Editing a nanobody against a Giardia prefoldin subunit

The target is a prefoldin subunit family protein from Giardia intestinalis, or possibly one domain of it, and the binder is a nanobody.

Target sequence: MTNDIIAVQKRFEGLQQQYLKLQQSKSKLVDLLHENELVLEDMKTLKPECSVYQTVGPTLLPRSHDEVKNALTEKVSFIRKQLEVANKQLQDLEAQLREINKERIQIARTRGAAKGSVASM

Starting nanobody: QVQLQESGGGLVQPGGSLRLSCAASGFTFGSYPMSWVRQAPGEGREWVSDINARGSSTFYADSVKGRFTIARDNVKNTLYLLMDSLKSDDTAVYYCARILPGYGGGRGNYLVHWGQGTQVTVSS

The site on the target combines a helical face, including E35, L38, V39 and D42, with strands that carry Y53, Q54, T55 and L60. Loops and a further helical stretch, bearing V68 and L72, complete it. Residues are numbered sequentially along each chain, without an antibody scheme. Every structure and binding outcome here is computed, not measured. Each step edits the best design so far, the incumbent.

1. Is P101G, in the binder's CDR3 loop, expected to make binding worse? No, better, and it becomes the incumbent. The starting design cannot be placed reliably on the target, whereas this one can, with G101 just brushing target V39. So light a contact explains little; more plausibly, removing proline's rigid ring lets the loop take a shape that fits.

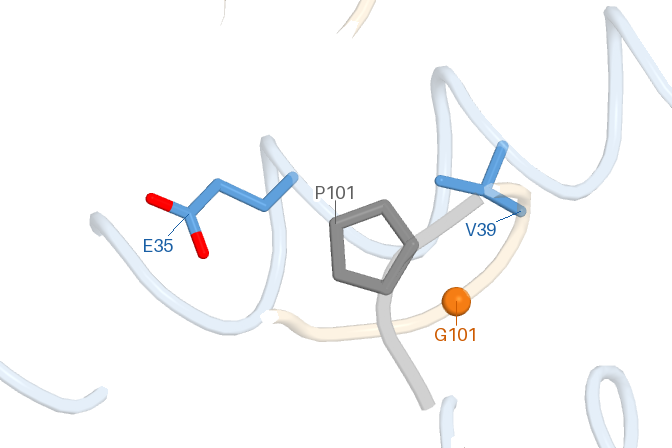
P101G is shown with target E35 and V39, with the old side chain gray, the new one orange and target residues blue. Dashes in these pictures mark polar contacts in a single prediction; the text follows the consensus of the predictions, so the two can differ.

2. Are Y32F in CDR1 and L111V in CDR3 together likely to gain or lose affinity? Likely neither, so the incumbent stays. Binder Y32 rests against target D42, which F32 only grazes. V111 keeps the backbone hydrogen bond to target Y53 and shifts its packing from target L60 to Y53. Binder R45 and G101 pick up hydrogen bonds, without a net benefit.

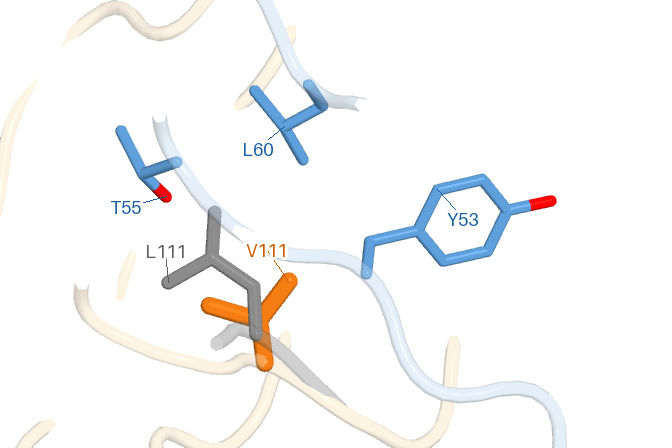
L111V is shown with target Y53, T55 and L60.

3. Would a variant with R98K and Y110M, both in CDR3, outcompete the incumbent? No, the prediction is that it would lose. Lysine retains the salt bridge to target D42, and methionine lies against target V52, Q54 and V68 as tyrosine does. Elsewhere, contacts with target T55 appear, while binder Y103 leaves target E35. The contacts offer no clear cause, though arginine's broad charged group or tyrosine's flat ring may fit better.

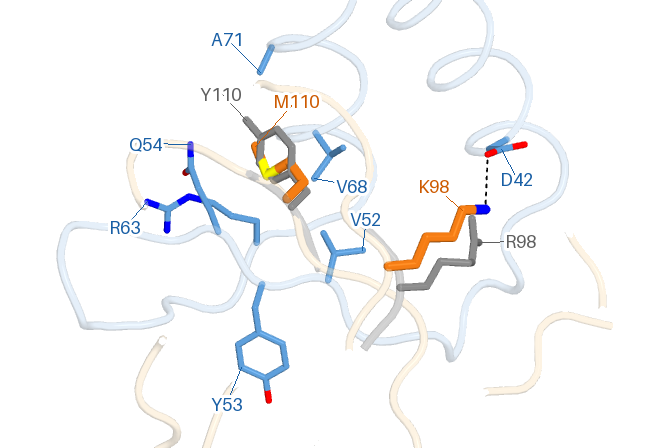
R98K and Y110M appear with target residues including D42, V52, Q54 and V68.

4. Is the variant with R98G and Y110F predicted to be the better binder? No, it is predicted worse and is dropped. Phenylalanine keeps the ring against target V52, Q54 and V68 and also reaches A71. Glycine, however, has no side chain to pair with target D42. The missing salt bridge is the likelier cause, although the edits are not separated.

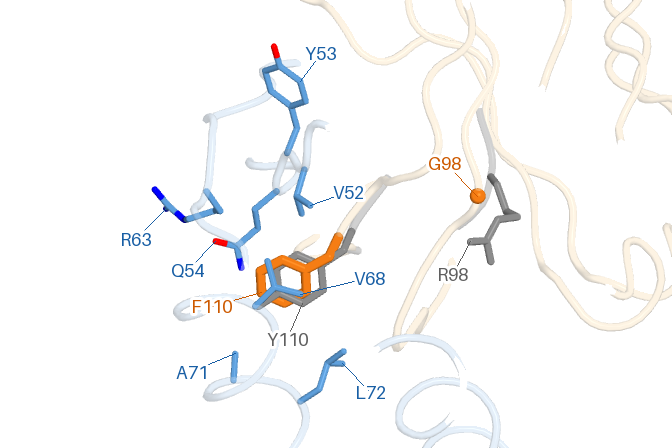
R98G and Y110F appear with target residues including V52, Q54, V68 and A71.

5. Are Y110Q and L111I going to weaken binding? Yes, the variant is predicted to bind worse, and it is set aside. In the incumbent, Y110 covers target V52, Q54 and V68, while L111 bonds to the backbone of target Y53 and touches L60. The variant has no dependable placement, so there are no new contacts to compare. Trading an aromatic ring for a polar amide on a largely nonpolar patch may be part of the cost.

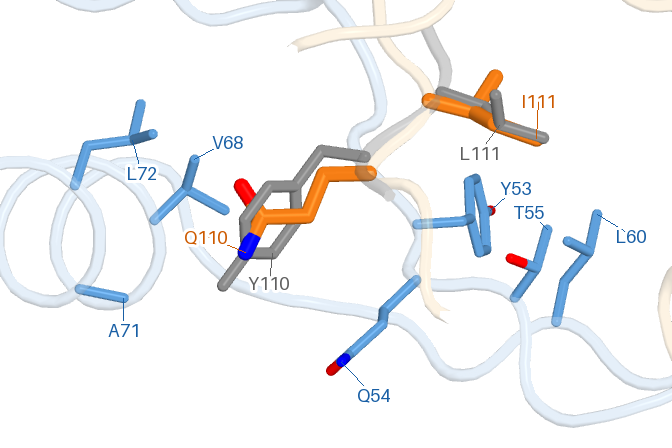
Y110Q and L111I are drawn with target residues including Y53, Q54, L60 and V68.

6. Should we expect Y103W and R107I, both in CDR3, to raise or lower affinity? Probably neither, and the incumbent remains. Tryptophan leans on target E35 just as tyrosine does, so the larger ring finds no new partner. Binder R107 sits against target G57, while isoleucine only skims T55 and G57. The positive charge at 107 appears dispensable.

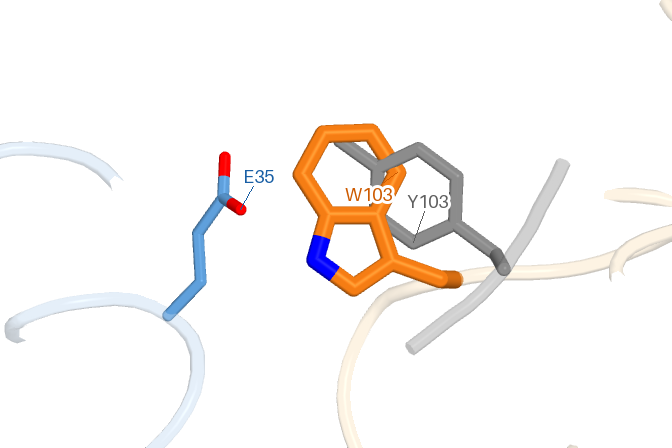
Y103W is shown with target E35.

7. Would the CDR3 edits G104A and R107D let a variant outcompete the incumbent? Yes, as modelled it would, and both are carried forward. Position 104 has no lasting target contact before or after, and D107 exchanges arginine's packing on target G57 for a light touch on T55. Binder framework residue R45 settles against target Y53 and L60, bonding to the L60 backbone. Similar R45 contacts arise in steps 2, 4 and 6 without a gain, so the contacts leave this result largely unexplained.

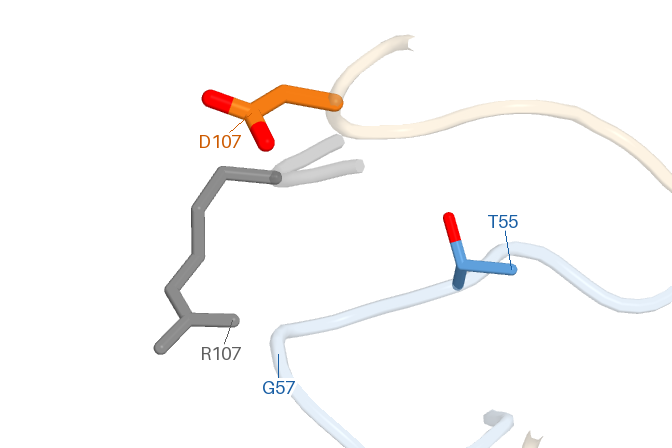
R107D is shown with target T55 and G57.

8. Do L111N and H113D, near the end of CDR3, give a better predicted binder? No, a worse one, and neither is kept. N111 preserves the backbone bond to target Y53 and hydrogen bonds to T55, where leucine packs. Binder H113 rests on target L46 and C50, which aspartate hardly reaches. The salt bridge from binder R98 to target D42 also disappears. These small polar side chains may suit the nonpolar surface poorly and shift the loop.

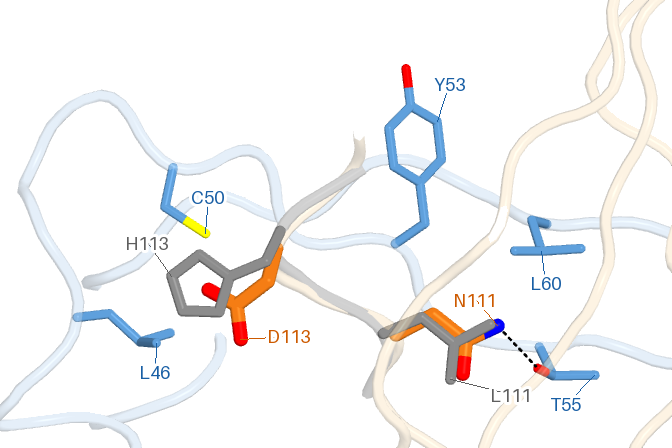
L111N and H113D appear with target L46, C50, Y53, T55 and L60.

9. Is binding expected to suffer with G108I and Y110W? No, it comes out about equal, and the incumbent stays. Tryptophan extends tyrosine's packing to target V39 and A71 but gives up the hydrogen bond to Q54. I108 leans on target Q54, replacing glycine's backbone hydrogen bonds to Q54 and T55. Added packing may roughly offset the lost bonds.

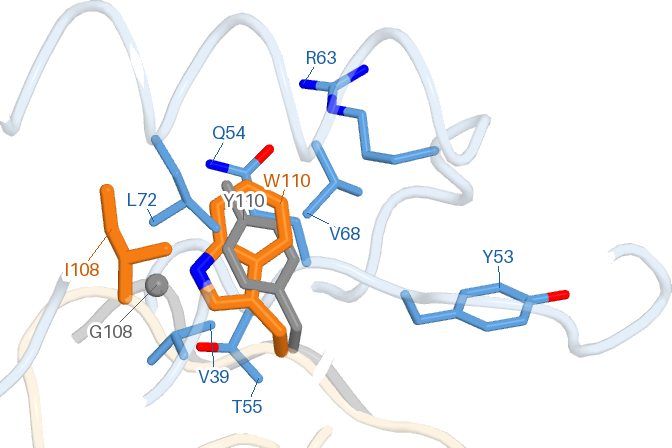
G108I and Y110W appear with target residues including V39, Q54, T55, V68 and L72.

10. Is a variant pairing R98K with L111I likely to gain or lose affinity? Likely to lose a great deal, so it is discarded. The salt bridge to target D42 and the backbone bond to target Y53 both survive, but I111 no longer reaches target L60. Binder L100, G101 and V112 also lose contacts with target L46, D42 and C50, respectively. Two conservative edits seem to loosen much of the loop. Each also belongs to an earlier losing pair, but neither is tested alone.

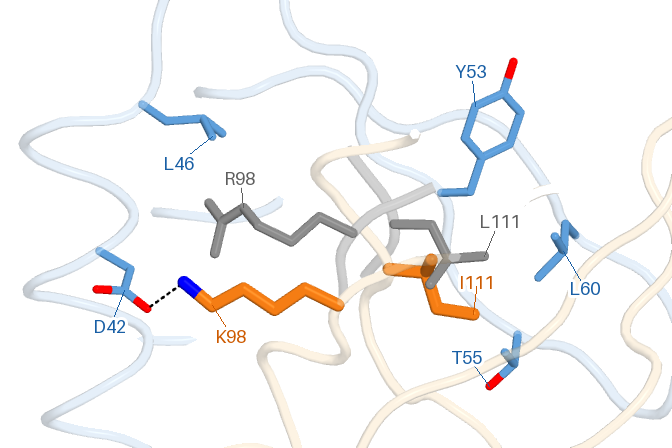
R98K and L111I are drawn with target D42, L46, Y53, T55 and L60.

11. Would G101N with Y103E outcompete the incumbent? Plausibly not; the predictions look evenly matched, and nothing is carried forward. Asparagine swaps glycine's backbone hydrogen bond to target D42 for packing on V39. Glutamate loses tyrosine's contact with target E35, as might be expected of like charges. Neither original contact seems essential.

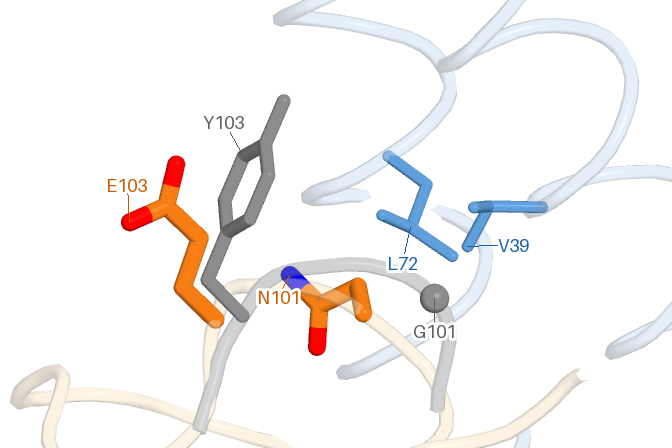
G101N and Y103E are shown with target V39 and L72, with the old binder laid onto the new pose.

12. Is the variant with R54D in CDR2 and G102P in CDR3 predicted to bind better? Yes, and it takes over as the incumbent. Binder G102 only grazes target V39, whereas proline sits against target L38 and may also stiffen the loop. Binder position 54 makes no stable contact either way, though its charge reversal could act at a distance. Neither edit can claim the gain alone.

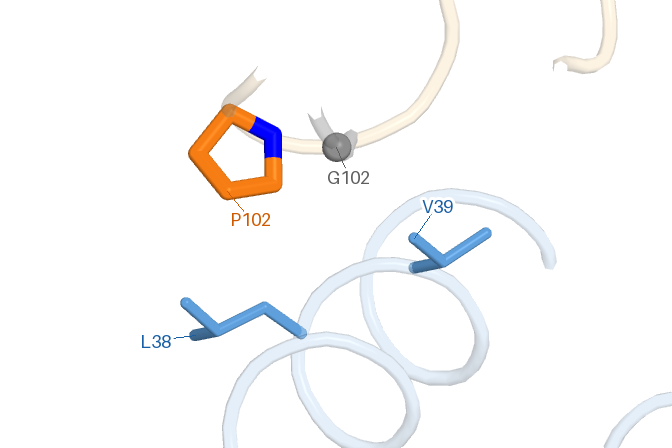
G102P is shown with target L38 and V39.

13. Will Y103F and N109L make predicted binding worse? No, it is about the same, so the incumbent holds. Phenylalanine lies on target E35 without needing tyrosine's hydroxyl. Binder position 109 hydrogen bonds to target T55 through its backbone, which leucine supplies just as asparagine does.

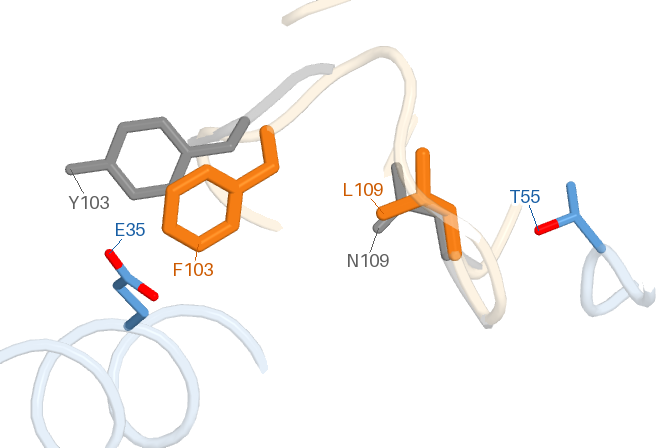
Y103F and N109L appear with target E35 and T55.

14. Is R98D alone likely to add affinity or cost it? Likely to cost it, and the incumbent keeps arginine. Aspartate cannot form the salt bridge with the similarly charged target D42 and finds no other steady partner. Binder G101 also loses its bond to D42, and binder L100 and P102 come away from target L46 and L38. This single edit shows that position 98 matters in the predictions.

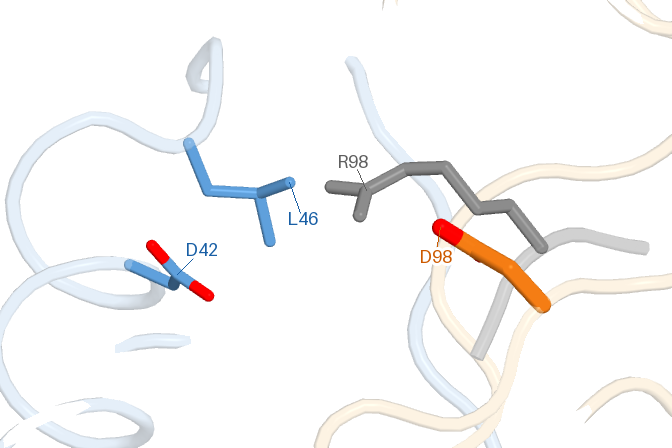
R98D is shown with target D42 and L46.

15. Would the reversions P102G and D107R outcompete the incumbent? Plausibly not; the two designs are computed to be evenly matched, and the incumbent stands. Glycine keeps only a faint touch on target L38. Arginine brushes target T55 in place of aspartate's hydrogen bond to the G57 backbone. This tolerance cautions against crediting binder P102 and D107 for the earlier gains.

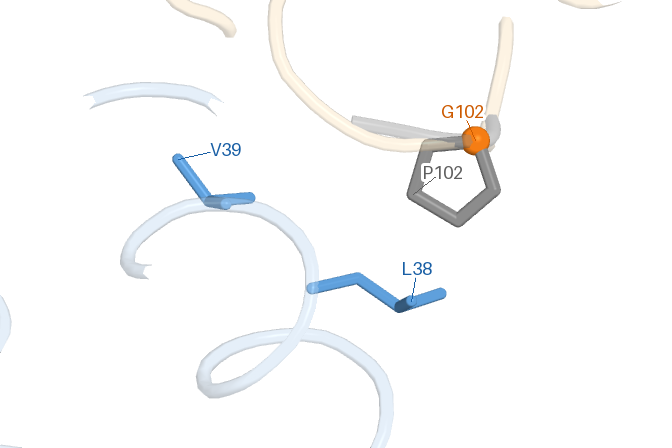
P102G is shown with target L38 and V39.

The best design is the one from step 12, carrying R54D, P101G, G102P, G104A and R107D. It is predicted to bind far better than the start, with moderate confidence in its modelled interface.

Final nanobody: QVQLQESGGGLVQPGGSLRLSCAASGFTFGSYPMSWVRQAPGEGREWVSDINADGSSTFYADSVKGRFTIARDNVKNTLYLLMDSLKSDDTAVYYCARILGPYAGGDGNYLVHWGQGTQVTVSS

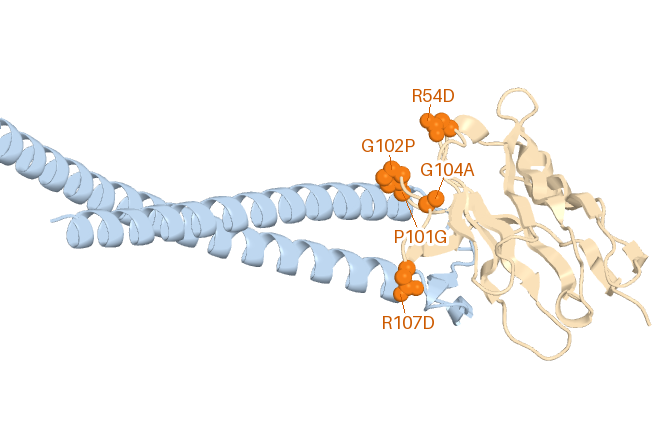
The final complex is shown with the target pale blue, the binder pale orange and the side chains that differ from the start as orange spheres.

What, then, does this target want? The predictions favor a CDR3 that spans both helix and strand. On the helical side, they favor arginine at binder position 98, paired with target D42, while binder L100 lies against target D42, M43 and L46. Binder position 101 does better with glycine than with proline, and asparagine also seems acceptable.

Along the strand, the backbone of binder residues 108, 109 and 111 hydrogen bonds to the target stretch from Y53 to T55. The favored designs have an aromatic ring at 110, over target V52, Q54, V68 and L72, along with leucine at 111 and histidine at 113. Binder framework residues V37, R45 and W114 gather around target L60. Binder positions 103, 107 and 109 accept quite different side chains.

The predictions argue most directly against an acidic residue at 98. From paired edits only, they also discourage glycine or lysine there, methionine or glutamine at 110, isoleucine or asparagine at 111, and aspartate at 113.